# Editing a helical minibinder against a bacterial response regulator

A binder at this site has to cover exposed aliphatic and aromatic side chains while accommodating the backbone groups of nearby loops and the charged residues around them. The target was a DNA-binding response regulator from Acidobacteriota, possibly only part of the full protein, and the binder was a 73-residue design with two helices. All structures and outcomes here were computed, and no affinity was measured.

Target: MTERAILAVALVEDDRRFRDVLQMLIEGTPGFSLAFAAGSVEEALQITPTISPRVILLDIHLPGLSGIEGVEPIRTRFPEAVILMLTALEDEDRIFEALCNGAGGYLLKKTPPTRLLEYVHEAVGGGAPMSPEIAAKVVRLFKQISRPVAIEGHLTAQETNFLKLLAEGHSYASSADDLGISVNTVRNYVRSIYDKLHVHSKSEAVSKAIRAGLI

Starting binder: SEREEEELEELYEELRDFYEEYIEAFREQLASSESFFESDSSSNSIAFLAILLRVMELVLSALENNLRELESQ

Computed backbone of the complex, before any changes:
């Protein structure tokens, strides 16, 4: 008989009934323990748990900071924990944003309880828990933003706004002021835009973007 | 089902192909940035590609796990 480490799980969920159900599931299943339960990101950040969580189940719809906004600060506060989104939301942009912010997986609240605990184990073992439907949505989004060679002309909204300011005769510094960002951030936009458009000058970038209908 | 498995295999192969292209782009960007390390803009472009690569790796792992589950049925 081999003793296994108990997996400490935390919950961040404002719906008390769902939070109570998850708590009972976690505490009632051998090999799992509850590290804490919080109703908001802000509450979770204030908790100093006796046992550090290995997995944090994080809902998106929360009072105060949303769960997506909460991924980075929670990751910083609990760096040894894998953050798994557990939510009713399944739109592609929400899924992608959460993963980009550092979430280690994305689960739906309709997930059966036994499957949910299997996903928690998978996350600790280095897997990326998400259903085939969720994974397919992310692949579809990657196909839209495409390959680096084929990203030519596919600018972000901020990159597009920056190019419009340059076309209007703004300098890098005045563009930064107008966009409310640092000059270093503008330099990053310049690099990204030049790479995406395969150009080496400001006038080249503006001309190519106008001809492609990007601005 | 056979249909679900085939669909997941196609998704896996498509994403793997995108990943291979992005990993090559990342390596090229990194090599180029080492000659331009004096510029902050190169560092943020590399960070963005690294984030995308991480997300692709997560999704590839998820697809592999789901395929293995279907095969064990």
């Amino acid at each position: 008989m081999t003793e296994r480490a108990i997996l400490a799980v935390a919950l961040v969920e404002d719906d008390r009934r769902f939070r109570d159900v998850l708590q009972m599931l976690i505490e009632g299943t051998p090999g799992f323990s509850l590290a804490f339960a919080a109703g908001s990101v802000e509450e979770a950040l204030q908790i100093t748990p006796t046992i550090s969580p290995r997995v944090i189940l994080l809902d998106i719809h929360l009072p105060g900071l949303s769960g997506i906004e909460g991924v980075e600060p929670i990751r910083t506060r609990f760096p040894e924990a894998v953050i798994l989104m557990l939510t009713a939301l399944e739109d592609e942009d929400r899924i992608f944003e959460a993963l980009c912010n550092g979430a280690g997986g994305y689960l739906l609240k309709k997930t059966p309880p036994t499957r949910l605990l299997e996903y928690v184990h998978e996350a600790v073992g280095g897997g990326a828990p998400m259903s085939p439907e969720i994974a397919a949505k992310v692949v579809r989004l990657f196909k839209q933003i495409s390959r680096p060679v084929a990203i030519e002309g596919h600018l972000t909204a901020q990159e597009t706004n920056f190019l419009k300011l340059l076309a209007e005769g703004h300098s890098y510094a005045s563009s930064a002021d107008d966009l409310g960002i640092s000059v270093n951030t503008v330099r990053n936009y310049v690099r990204s835009i030049y790479d995406k458009l395969h150009v080496h000058s400001k006038s080249e970038a503006v001309s190519k973007a106008i001809r492609a209908g990007l601005i | 089902s056979e249909r679900e498995e085939e669909e997941l295999e196609e998704l896996y192969e498509e994403l793997r192909d995108f990943y291979e292209e992005y990993i090559e782009a990342f390596r090229e960007q990194l090599a180029s940035s080492e000659s331009f390390f004096e510029s902050d803009s190169s560092s943020n472009s590399i960070a963005f590609l690294a984030i995308l690569l991480r997300v692709m790796e997560l999704v590839l792992s998820a697809l592999e796990n789901n395929l293995r589950e279907l095969e064990s049925q």

Each mutant was made from, and compared with, the parent sequence, meaning the best design up to that point. Edits always refer to binder residues.

## I51F

I51F, in helix 2, was predicted to bind far worse and was dropped. I51 had rested against target C100, whereas the mutant could not be placed reliably on the target. A rigid ring may have been too bulky there.

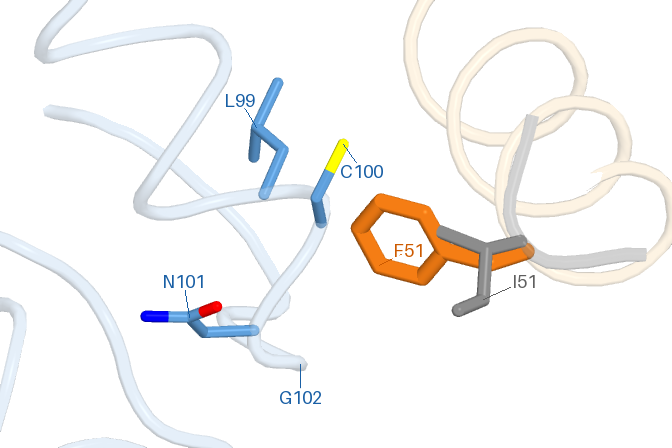
I51F overlaid on the parent's pose near target L99, C100 and G102, with the old side chain gray, the new one orange and target residues blue. The close-ups each come from a single predicted structure, whose polar contacts are dashed; a bond that most other predictions lack is treated as absent in the text.

## F18I

Predicted affinity rose with F18I, in helix 1, and this mutant became the parent sequence. F18 had touched target F142; isoleucine kept that contact and added K143. The binder shifted, and its E14 now lay against K143 as well as forming a salt bridge with it. The smaller side chain probably let the helix settle more closely.

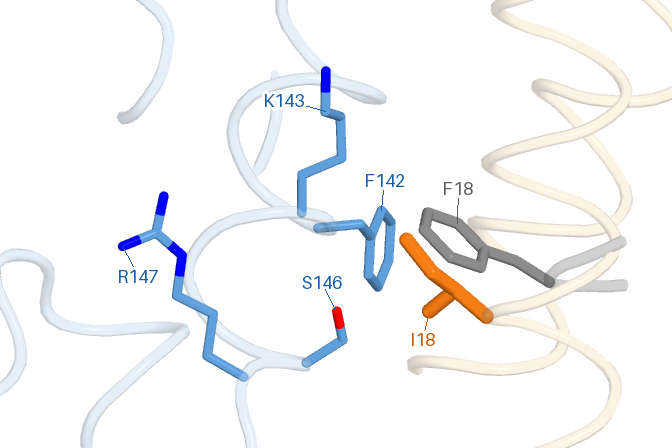
F18I beside target F142, K143 and S146.

## S41R

S41R, in helix 2, left predicted affinity about the same and was not kept. The pose moved, but neither serine nor arginine engaged the target consistently.

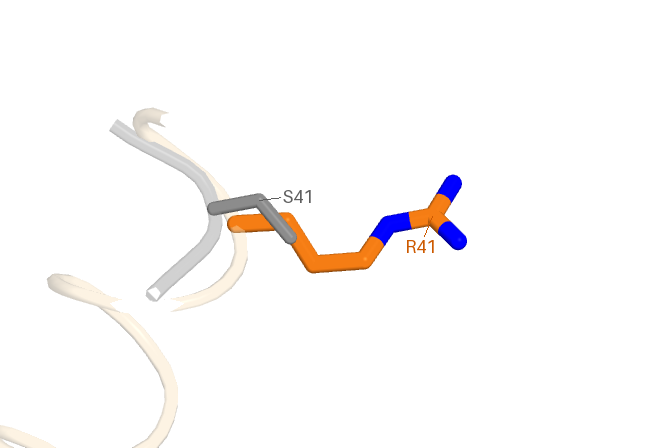
S41R, with the old binder overlaid on the new pose and no target residue near enough to draw.

## I18S, R54K and L63Y

Together, I18S, R54K and L63Y greatly underperformed in silico and were discarded. In the parent, I18 contacted target F142 and K143, while in helix 2, R54 hydrogen-bonded to the backbone of target L99 and L63 touched target A135. No dependable complex emerged. Lost nonpolar surface, altered hydrogen bonding or crowding could each have contributed.

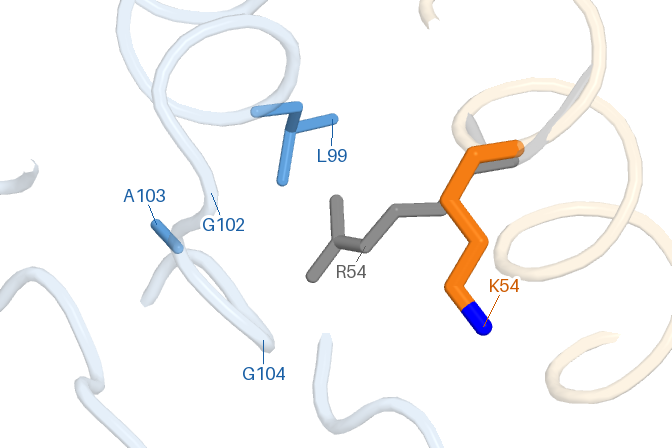
R54K overlaid on the parent's pose near target L99, G102 and A103.

## S45F, L52Y and N66M

The helix 2 edits S45F, L52Y and N66M made little difference to predicted binding, so the parent stayed. Position 45 remained without a lasting contact, and Y52 added target I145 to leucine's partners, F96 and F142. M66 traded a hydrogen bond to the target's M130 backbone for nonpolar contact along M130 to P132. Binder L8 left target P132, and binder E69 lost its salt bridge to target R115. Gains and losses may have cancelled.

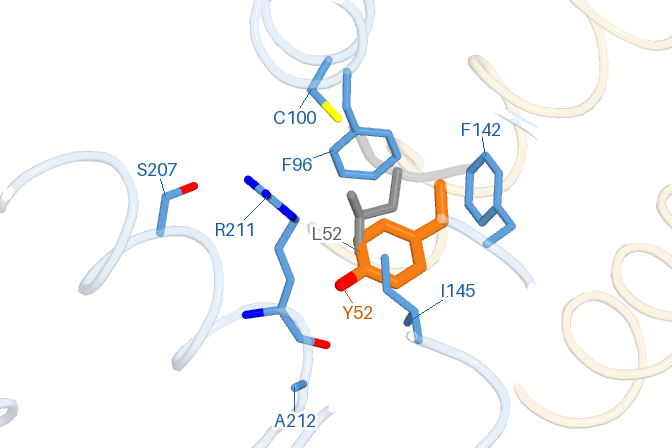
L52Y in the triple mutant, near target F96, F142 and I145.

## L52Y

Alone, L52Y performed like the parent in silico and was not retained. Tyrosine kept target F96 and F142 and also reached C100 and I145. There was apparently room for a ring, although the wider contact brought no predicted benefit.

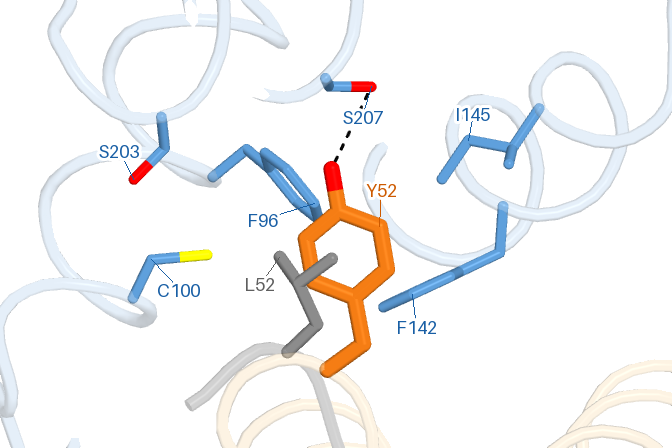
L52Y among target F96, C100, F142 and I145.

## S45T

Predicted affinity held level with S45T, which was also left out. Like serine and phenylalanine at this helix 2 position, threonine found no consistent partner on the target.

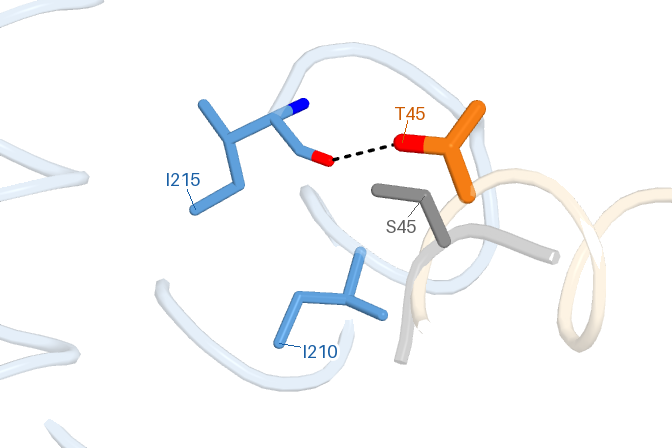
S45T near target I210 and I215.

## S33Y, L52M and V55I

Combining S33Y, L52M and V55I was expected to reduce affinity sharply, and the parent was kept. S33, in helix 1, had no regular target contact. L52 and V55 had covered the target's nonpolar patch from helix 2, sharing F142, with V55 also on L99 and C100. Repacking both may have spoiled the fit, but the mutant's placement was too uncertain to implicate any one edit.

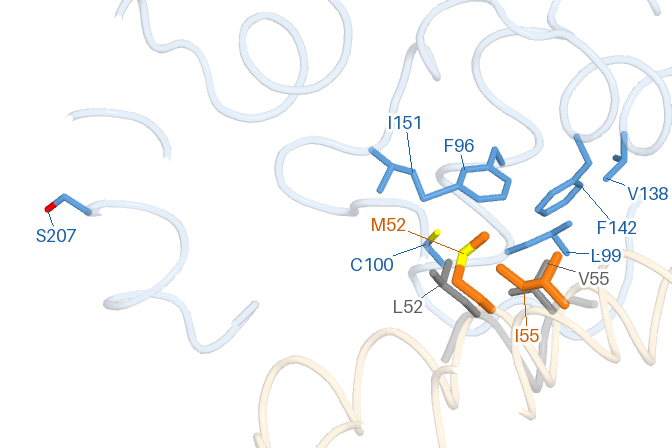
V55I and L52M near target F96, L99, C100 and F142.

## L58F

L58F, in helix 2, was predicted to bind worse and was set aside. Leucine had touched target A128, and phenylalanine added G104, Y106 and M130. However, binder L8 came away from target P132, and binder I51 from target C100. The ring may have made its local contacts at the expense of the overall fit.

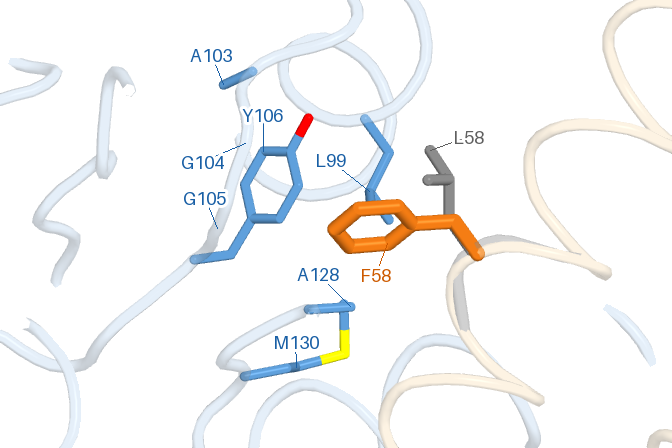
L58F near target G104, Y106, A128 and M130, with the old binder overlaid on the new pose.

## E14Q, L15V and V59T

Predicted affinity fell steeply with E14Q, L15V and V59T, and none was carried forward. In helix 1, E14 had paired with target K143 and L15 had covered V139 and F142. V59, in helix 2, had sat against target M130, A135 and V138. The mutant had no trustworthy pose. Removing a charge, shortening a leucine and putting a hydroxyl in nonpolar surroundings were all plausible costs.

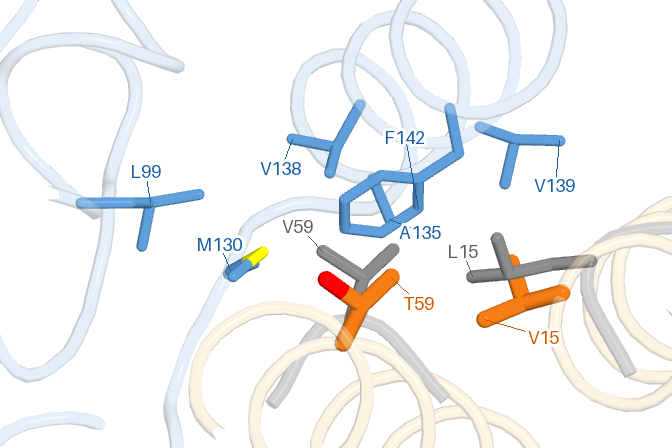
V59T and L15V near target M130, A135, V138, V139 and F142.

## S41V

S41V was expected neither to enhance nor to reduce affinity appreciably, and it was not adopted. Valine, like serine and arginine, made no sustained target contact, suggesting that position 41 contributed little to the interface.

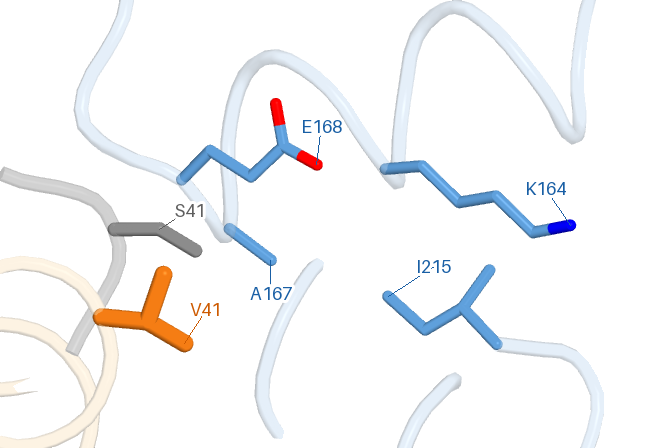
S41V near target K164, A167 and E168.

## E14D, S61E and L63Y

The mutant carrying E14D, S61E and L63Y was predicted to bind much worse and was dropped. Its position on the target was unresolved. Aspartate might have fallen short of target K143, and glutamate might have crowded the target's G126 to A128 loop, which S61 in helix 2 had only grazed. L63Y, next to target A135, had now appeared in two heavily penalized mutants, though never alone.

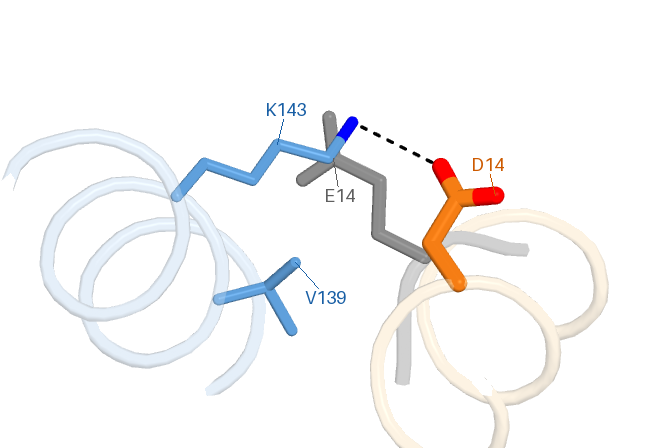
E14D near target V139 and K143.

## N65S

With N65S, in helix 2, predicted affinity barely moved, and asparagine was retained. Both side chains hydrogen-bonded to target E122, so a smaller donor seemed sufficient.

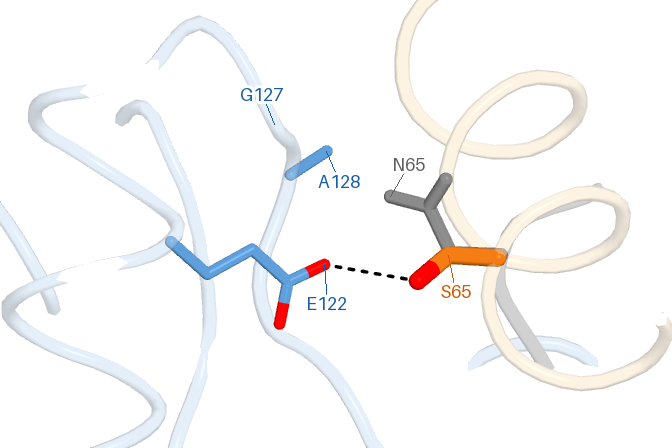
N65S near target E122, G127 and A128.

## R54F

R54F underperformed by a wide margin in silico and was rejected. Arginine had bonded to the target's L99 backbone and lain against G102. The phenyl side chain could donate no such bond, and in the shifted pose it met target Y172 and V190 instead. New contacts formed at target A167 and I151, but binder V55 left target C100 and the E69 salt bridge to target R115 disappeared. Arginine may have helped hold the binder in register.

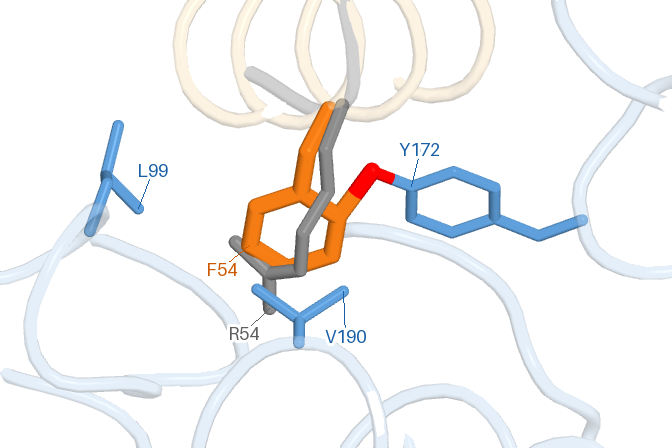
R54F with target L99, Y172 and V190, the old binder overlaid on the new pose.

## R54W

Predicted affinity dropped heavily with R54W, leaving the parent unchanged. Tryptophan stayed by target L99, C100 and G102 but lacked the backbone hydrogen bond, and binder E69 moved close to the like-charged target E118. Both aromatic replacements suggested that nonpolar contact could not substitute for arginine's bond.

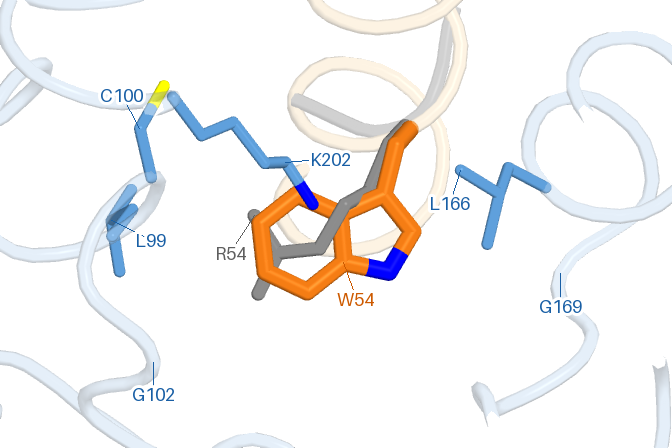
R54W near target L99, C100 and G102, with the old binder overlaid on the new pose.

## E2R, V55I and L58M

E2R, V55I and L58M together outperformed the parent in silico, and all were carried forward. Position 2, in helix 1, had no stable target contact before or after. I55 added target F96 to valine's partners, and M58 extended from target A128 to G104 and M130, while binder A62 lost A128. Flexible methionine may have fitted where phenylalanine had not. No edit was isolated, however, and V55I had also been part of a much poorer combination.

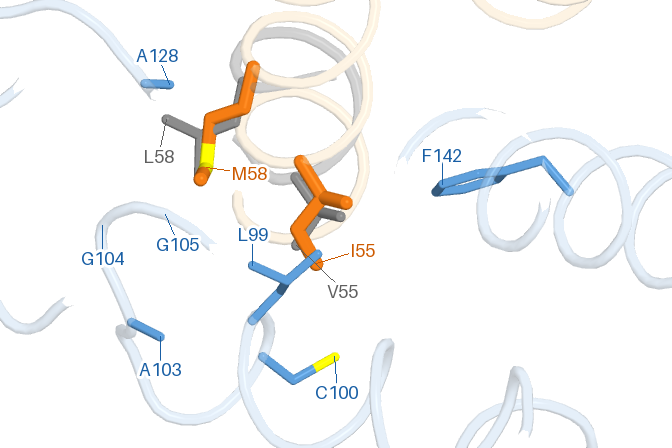
V55I and L58M near target L99, C100, G104, A128 and F142.

## F48A, M56Q and E69Y

The helix 2 edits F48A, M56Q and E69Y gave essentially unchanged predicted affinity and were not kept. Alanine gave up F48's contacts with target V206, S207 and I210, while Q56 stayed on target F142. Y69 lay against target R115 in place of the salt bridge. Binder N66 gained a hydrogen bond to R115 and binder N65 pressed against target E122, but I51 left target C100. These exchanges may have balanced out.

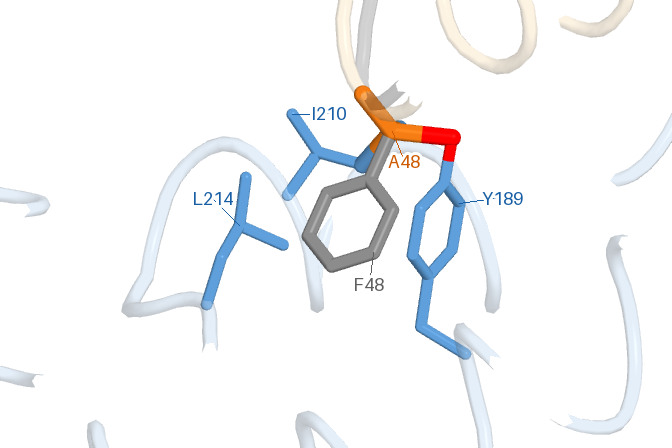
F48A near target Y189, I210 and L214, with the old binder overlaid on the new pose.

## The resulting design

The best design carried E2R, F18I, V55I and L58M. It was predicted to bind far better than the starting binder, with a confidently modelled interface.

Final binder: SRREEEELEELYEELRDIYEEYIEAFREQLASSESFFESDSSSNSIAFLAILLRIMEMVLSALENNLRELESQ

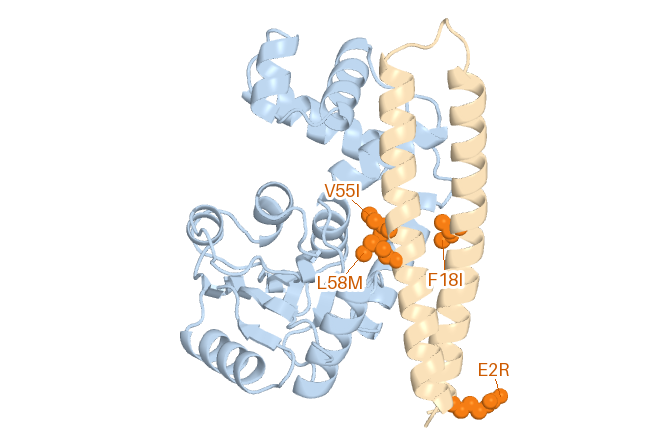
The final complex, with the target pale blue, the binder pale orange and side chains that differ from the start as orange spheres.

## What this target wants from a binder

The predictions favored a mostly aliphatic binding face. Binder I51, L52 and I55 covered the target patch formed by F96, L99, C100 and F142, while M58 and V59 lay against target M130. On helix 1, L15 and I18 met target F142, with isoleucine preferred to phenylalanine at 18.

Among polar residues, the predictions most clearly favored binder R54, bonded to the target's L99 backbone. Binder E14 opposite target K143 looked worth keeping, although it was only changed in combinations. Position 65 accepted either small hydrogen-bond donor tried, and surface positions 41 and 45 were indifferent to the substitutions made.

The predictions argued against phenylalanine at 51 or 58 and aromatic residues at 54, and more tentatively against tyrosine at 63. Tyrosine at 52 was tolerated without gain. Extra contacts alone did not ensure better predicted binding, especially when the binder lost its hold elsewhere.